The target was a YopX family protein from Lachnospiraceae.

Target sequence: MQRKILFKAKSTDTGKWEEGLPNYCSTDGSVTKMVSYSPGSFKVFSIEPGTLCQYTGFMDVRGKKIFENDVVRILGNDNSLKKIIFAEKPIYDNICEDEVDKVYGWFYEGYPNNSVGALPLTVHDIEYWEMEVVGNSSDYKEEGATND

Starting minibinder sequence: MKKTEKLKVIIERLKDVLPEEIKEEVISDLEDLLKFMKRKAGKNGKSGLTTDIYKYMVILNYPKEQIKIVLRSVKALYEEDFPGEKDDDDEDN

Backbone model:
Amino acid sequence: MQRKILFKAKSTDTGKWEEGLPNYCSTDGSVTKMVSYSPGSFKVFSIEPGTLCQYTGFMDVRGKKIFENDVVRILGNDNSLKKIIFAEKPIYDNICEDEVDKVYGWFYEGYPNNSVGALPLTVHDIEYWEMEVVGNSSDYKEEGATND
Amino acid sequence: MKKTEKLKVIIERLKDVLPEEIKEEVISDLEDLLKFMKRKAGKNGKSGLTTDIYKYMVILNYPKEQIKIVLRSVKALYEEDFPGEKDDDDEDN
């Protein structure tokens, strides 16, 4: 099985989310440009800082790709939002429930505030709770943030 | 016994055991979960009832302390009302 490698970020030229692959990093290691392509062409674009999001490999119930920091709604309820994060979480021995290791993976957590903790993102939970992508947390920071 | 029928029993029993300050909201939300589970009957019911209640309360952003109170009561009632039954009616595939 080969892992899908895909990102999205906001283009500084259009202000829109664009899918692609990192193309250039500055000397501090941050990605500043991406390449996207369609049949027969390539497009290189500059990205807004802090908007680079990795594809999780999952799709929501409508077939929309779920990316890092995407915000999903649960059961069609716009008041029940979750953010998709990459996190390190413990693995427990099911027999003893002792922590035996840790896993890095995709999780969903309360948004904008998380009072409980993150739950593993799975195909079962996406389908069962009817998760739908409604935005990305980067958009909320840029539309209403006062900390600039 | 079906997971939805077990939840219906648990909801009625919770009316008698939950603290008054959280009872009305929790019962209302669990009745909504029951309606949702009935619409899903048989298709996505691989997890246990306690796990589904936990996830639903996390999804609804309940405070951690309220989730603990409810889950302790649910687990105790499950053992009383369904002795010897595993809280995972479907085996994981």

All structures and binding effects described here were predicted by computation rather than measured in a laboratory.

## Variant 1: F36R

F36R, compared with the starting design, was predicted to reduce affinity for the target. In the binder's second helix, F36 had rested against target L75, Y128 and W129. With arginine there, the complex could not be modelled reliably. A flexible, charged side chain was probably a poor replacement for a ring among these largely nonpolar neighbours.

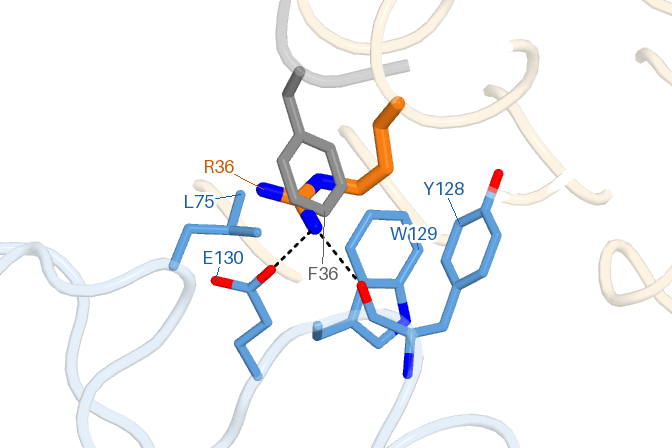
F36R near target L75, Y128, W129 and E130, with the old side chain in gray, the new one in orange and target residues in blue. The close-ups each come from a single predicted structure, whose polar contacts are dashed; a bond that most other predictions lack is treated as absent in the text.

## Variant 2: I59V

After I59V, in the third helix, the binder was predicted to bind about as before. Valine kept isoleucine's contacts with target I74, K82 and W129 and its backbone hydrogen bond to K82. The bond to target S80 disappeared, as did some packing by binder L33 and K55. A smaller branched side chain apparently sufficed, but the substitution was not kept.

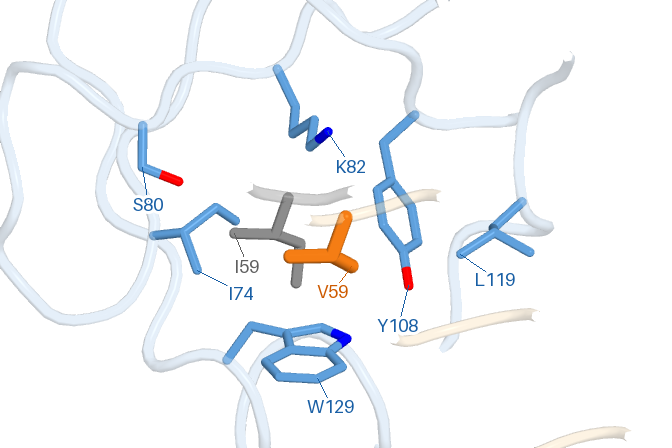
I59V beside target I74, S80, K82, Y108, L119 and W129.

## Variant 3: D32S/S73K/K86E

With D32S/S73K/K86E, the starting design was predicted to be roughly matched as a binder. These positions, in the second helix, fourth helix and a loop, made no persistent target contact before or after. A salt bridge appeared between binder R39 and target E130, without evident benefit, and the starting design was retained.

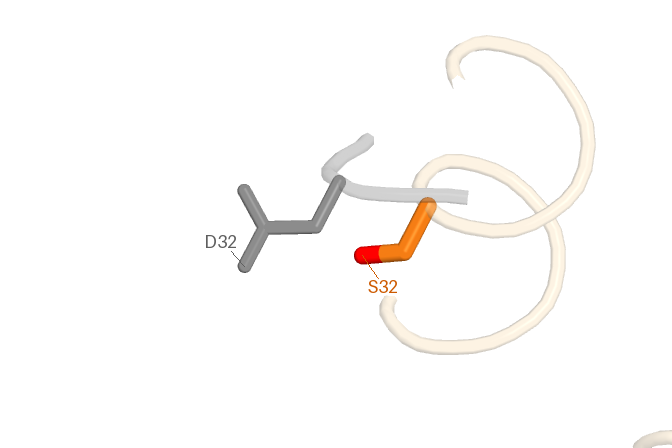
D32S, with no target residue near enough to be drawn.

## Variant 4: F36Y

When F36Y was made, the binder was expected to bind about equally well. Tyrosine still met target L75 but lost phenylalanine's contacts with Y128 and W129, and binder V58 lost its backbone hydrogen bond to target K82. Keeping an aromatic ring may have been enough to offset these losses. The substitution was not adopted.

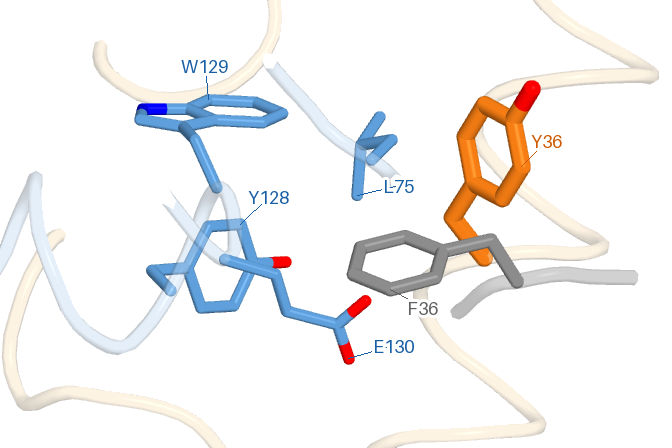
F36Y beside target L75, Y128, W129 and E130.

## Variant 5: D32S/Y54F/V58F

The binder bearing D32S/Y54F/V58F was predicted to engage the target far more tightly than the starting design. Position 32 remained out of contact, and F54, in the third helix, lay against target L119 as tyrosine had. One turn along, V58 had packed only against target V116 and L119. F58 also reached K82, Y108, G117 and A118, while keeping the backbone hydrogen bond to K82.

Glycine and alanine leave room for a broad ring to approach the backbone, so F58 was a plausible source of the gain, although it was not introduced alone. Elsewhere, binder R39 paired with target E130, binder N61 bonded to the backbone of target N79, and binder K55, I59 and I67 lost some packing. All three substitutions were carried forward.

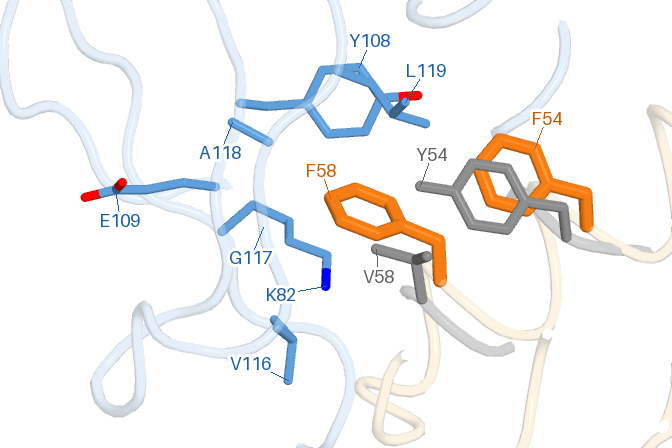
V58F and Y54F with target K82, Y108, E109, V116, G117, A118 and L119.

## Variant 6: M37F

M37F, compared with the best design so far, was predicted to enhance affinity. Both methionine and phenylalanine only grazed target Y128 from the second helix. However, binder D52 gained a hydrogen bond to Y128 and packing against Y128 and W129, while binder K40 stopped packing against target E130. The ring may have acted indirectly, by adjusting how the binder's helices sat together. M37F was kept, making this the best design so far.

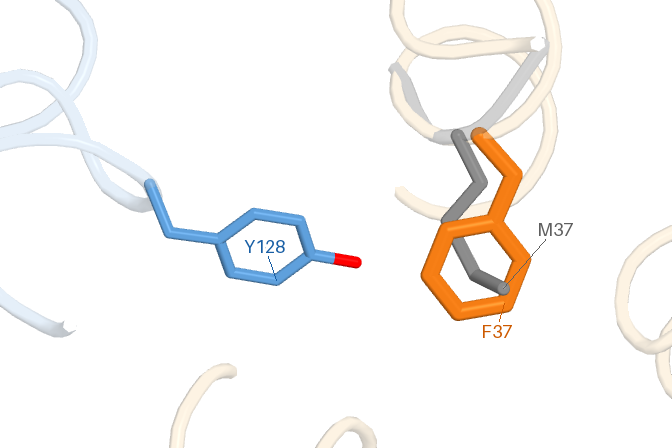
M37F near target Y128.

## Variant 7: Y62E

After Y62E, the binder was expected to bind much more loosely. This loop tyrosine had only brushed target V116, and glutamate similarly skimmed S115 and V116, so direct contacts explained little. Farther away, binder D52 lost its hold on target Y128 and binder L33 left target W129, although hydrogen bonds formed elsewhere. The tyrosine may have supported the binder's own shape.

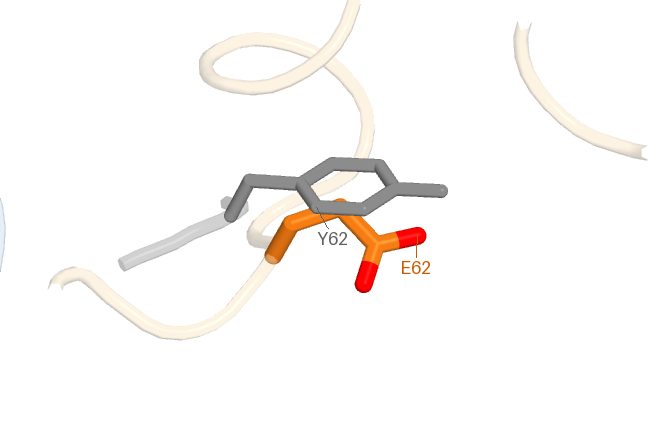
Y62E, with no target residue close enough to appear.

## Variant 8: D52N

With D52N, the best design so far was predicted to remain much the stronger binder. From the third helix, aspartate had hydrogen-bonded to target Y128 and lain against Y128 and W129. Asparagine scarcely reached Y128, and binder L33 and K55 lost packing too. A new bond from binder N44 to Y128 did not compensate. Since the two side chains are similar in size, the carboxylate, a stronger hydrogen-bond acceptor, probably mattered.

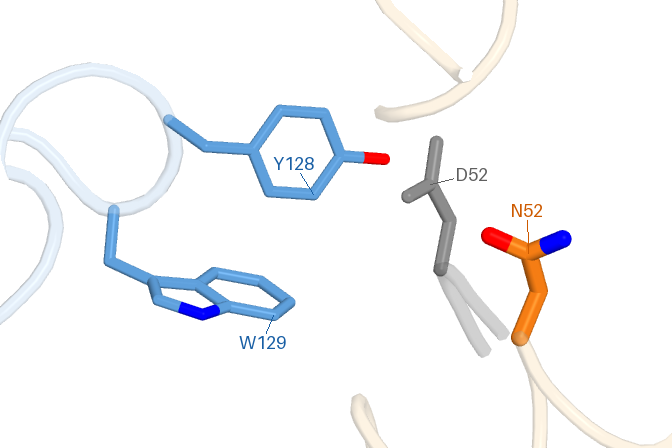
D52N beside target Y128 and W129.

## Variant 9: L60Y

When L60Y was made, the binder was expected to bind far worse. Leucine, at the end of the third helix, had lightly touched target N77 and N79, whereas tyrosine lightly touched S80. Binder I59 gained a backbone hydrogen bond to S80, but binder N61 lost its bond to N79 and binder K55 its packing on target D125. The larger ring may have disturbed the fit against this target loop.

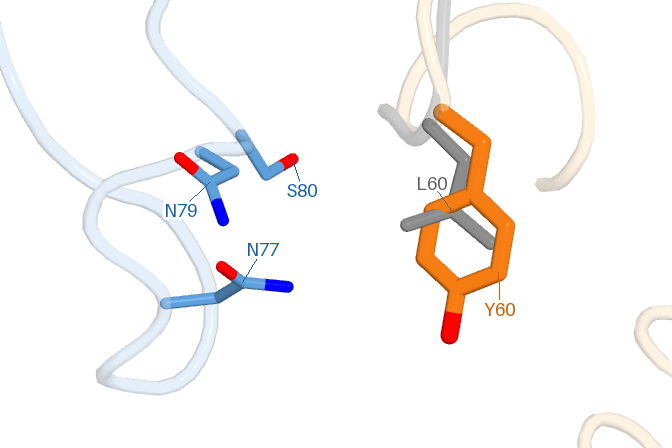
L60Y near target N77, N79 and S80.

## Variant 10: N61D

The binder bearing N61D was predicted to engage the target about as tightly as the best design so far. In the loop after the third helix, asparagine had hydrogen-bonded to target K82 and the backbone of N79. Aspartate, which cannot donate a side-chain hydrogen bond, instead formed a salt bridge with K82. The exchange appeared even, and N61 was retained.

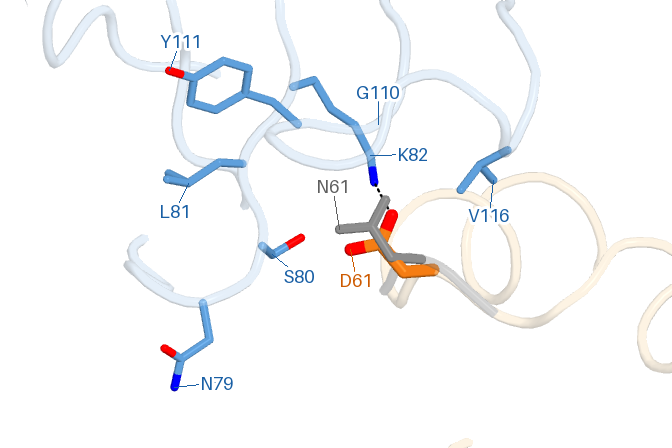
N61D among target N79, S80, L81, K82, G110, Y111 and V116.

## Variant 11: Y56F

Y56F, compared with the best design so far, was predicted to preserve affinity. Either ring at this third-helix position lay against target L75 and W129, suggesting that the hydroxyl contributed little. Binder K46 gained a contact with target H124, to no evident advantage, and Y56 stayed.

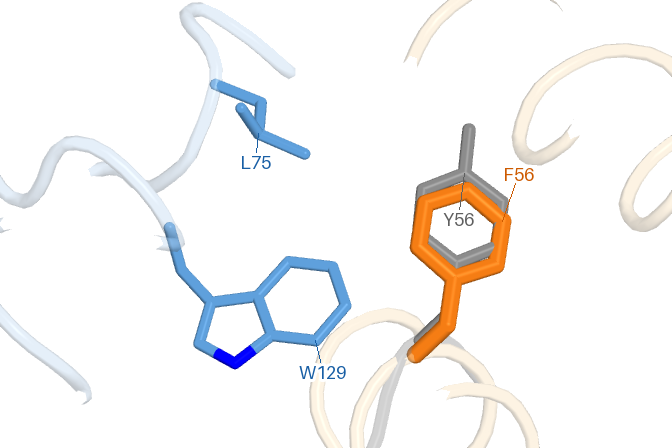
Y56F beside target L75 and W129.

## Variant 12: R39N

After R39N, the binder was predicted to bind more loosely. Arginine had reached from the second helix to form a salt bridge with target E130. Shorter and uncharged, asparagine made no lasting target contact. With no other contacts changed, the missing charge pair was the simplest explanation.

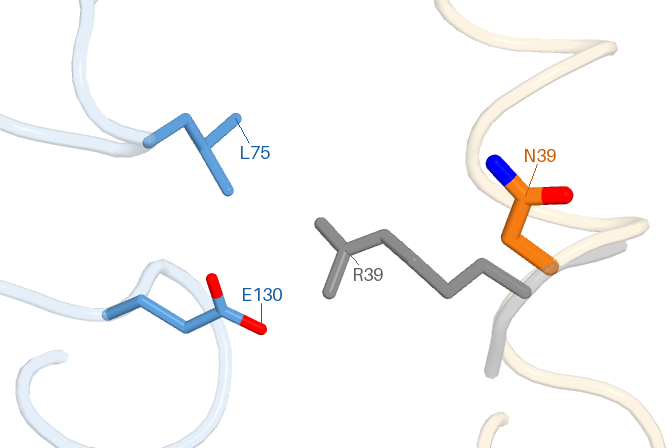
R39N near target L75 and E130.

## Variant 13: K40R/F58Y/Y62F

With K40R/F58Y/Y62F, the best design so far was predicted to remain by far the better binder. Binder K40 had paired with target E130, packed against Y128 and bonded to its backbone. Binder F58 had covered the patch around target G117, and binder Y62 had grazed target V116. The variant gave no dependable model of the complex. Burying a hydroxyl at position 58 could have been costly, but none of these substitutions was tested alone.

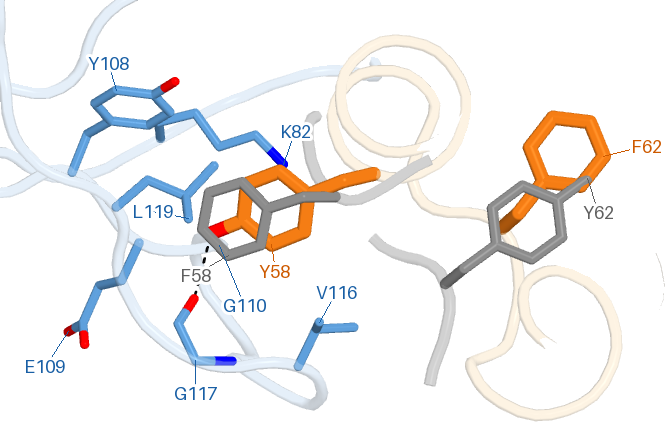
F58Y and Y62F with target K82, Y108, E109, G110, V116, G117 and L119.

## Variant 14: F58L

When F58L was made, the binder was expected to bind much worse. Phenylalanine had spanned target K82, Y108 and V116 through L119, but with leucine the binder's placement became uncertain. Hydrophobicity alone was evidently insufficient, and the flat ring probably mattered. Size was not the whole explanation, since the still smaller valine had allowed a defined interface in the starting design.

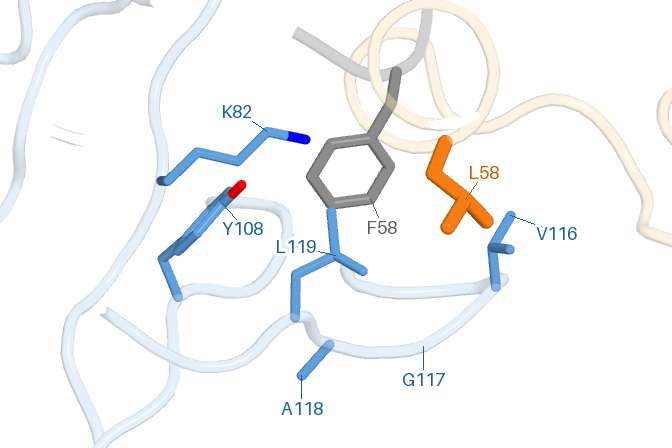
F58L among target K82, Y108, V116, G117, A118 and L119.

## Variant 15: F37M/F58M/L60K

The binder bearing F37M/F58M/L60K was predicted to engage the target far less tightly than the best design so far. M37 still only grazed target Y128, and K60 lost leucine's light contact with target N77 and N79. M58 reached target G117, A118 and L119 but gave up K82, Y108 and V116. Binder D52, Y56 and I59 lost some packing, while binder F54 and L71 met target C96, suggesting a shifted interface. Reduced coverage at position 58 may have contributed, but so may L60K and the reversal of M37F.

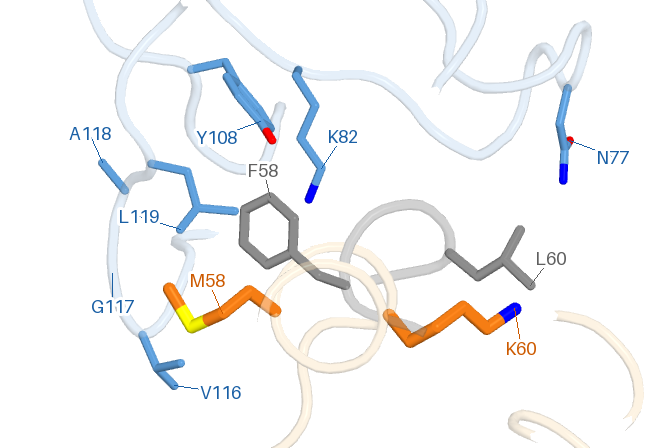
F58M and L60K with target N77, K82, Y108, V116, G117, A118 and L119.

## Variant 16: F36L

F36L, compared with the best design so far, was predicted to reduce affinity sharply. Leucine kept phenylalanine's contacts with target L75 and W129 but not Y128, and binder D52 lost its interactions with Y128 and W129. Tyrosine had also lost Y128 contact, yet was tolerated in the starting design. Together with F36R, this suggested a need for an aromatic ring rather than for that one contact.

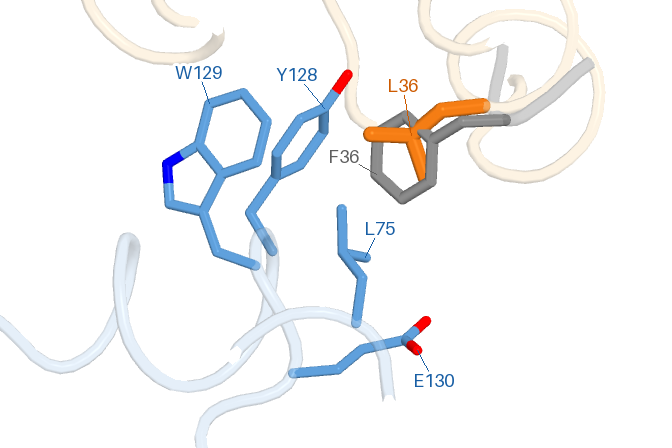
F36L beside target L75, Y128, W129 and E130.

## Variant 17: K55T

After K55T, the binder was expected to bind much as before. From the third helix, lysine had lain along target L119, D125 and W129 and formed a salt bridge with D125. Threonine kept only the W129 contact. The bridge may have barely repaid the cost of shedding water and ordering a long side chain. K55 was retained.

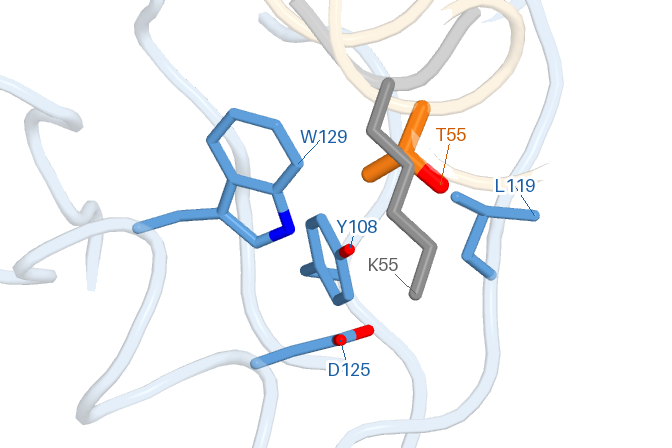
K55T near target Y108, L119, D125 and W129.

## Variant 18: K3I/S47H/N61D

With K3I/S47H/N61D, the best design so far was predicted to remain much the stronger binder. In the first helix, I3 lost lysine's faint contact with target Y128. Loop residue S47 had only skimmed target H124 and Y128, whereas histidine packed against both and hydrogen-bonded to H124. D61 again traded hydrogen bonds for a salt bridge with target K82. Because N61D alone had been predicted to be neutral, the loss probably involved K3I, S47H or the combination, but the contacts did not explain it.

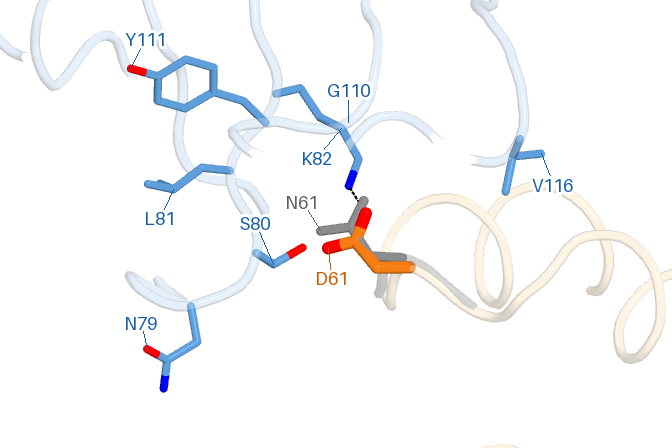
N61D with target N79, S80, L81, K82, G110, Y111 and V116.

## The final design

The best design overall was variant 6, carrying D32S/M37F/Y54F/V58F. It had a confidently modelled interface and was predicted to bind far better than the starting design.

Final sequence: MKKTEKLKVIIERLKDVLPEEIKEEVISDLESLLKFFKRKAGKNGKSGLTTDIFKYMFILNYPKEQIKIVLRSVKALYEEDFPGEKDDDDEDN

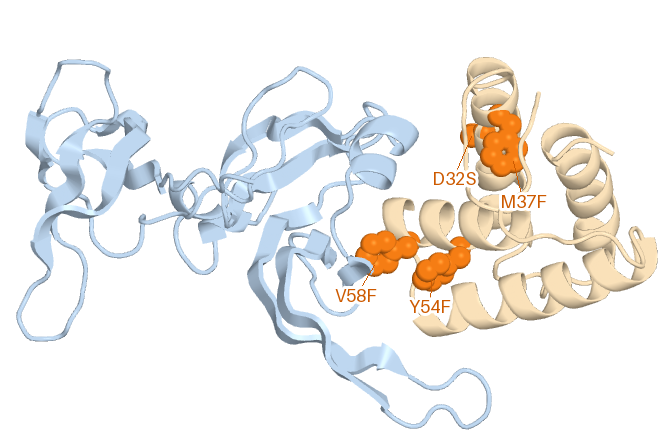
The final complex, with the target in pale blue, the binder in pale orange and side chains that differ from the start as orange spheres.

## What the target favored

The predictions favored aromatic rings at two sites: binder F58 on the patch formed by target K82, Y108 and V116 through L119, and binder F36 against target L75, Y128 and W129. Leucine was a poor replacement at both, as was arginine at 36. Around these anchors, the binder accepted either tyrosine or phenylalanine at 56 and, in the starting design, either isoleucine or valine at 59. Binder F54 added packing against target L119, and binder L33 against target W129.

Among the binder's polar residues, the predictions favored aspartate at 52 for target Y128 and arginine at 39 for target E130, with asparagine to be avoided at both. Binder K40 also paired with E130 but was never changed alone. Binder position 61 could meet target K82 with asparagine or aspartate, and the salt bridge from binder K55 appeared dispensable.

At the margins, the predictions favored keeping binder F37, L60 and Y62, and avoiding tyrosine at 60 or glutamate at 62. These residues made little direct contact with the target, but may have held the main contacts in place.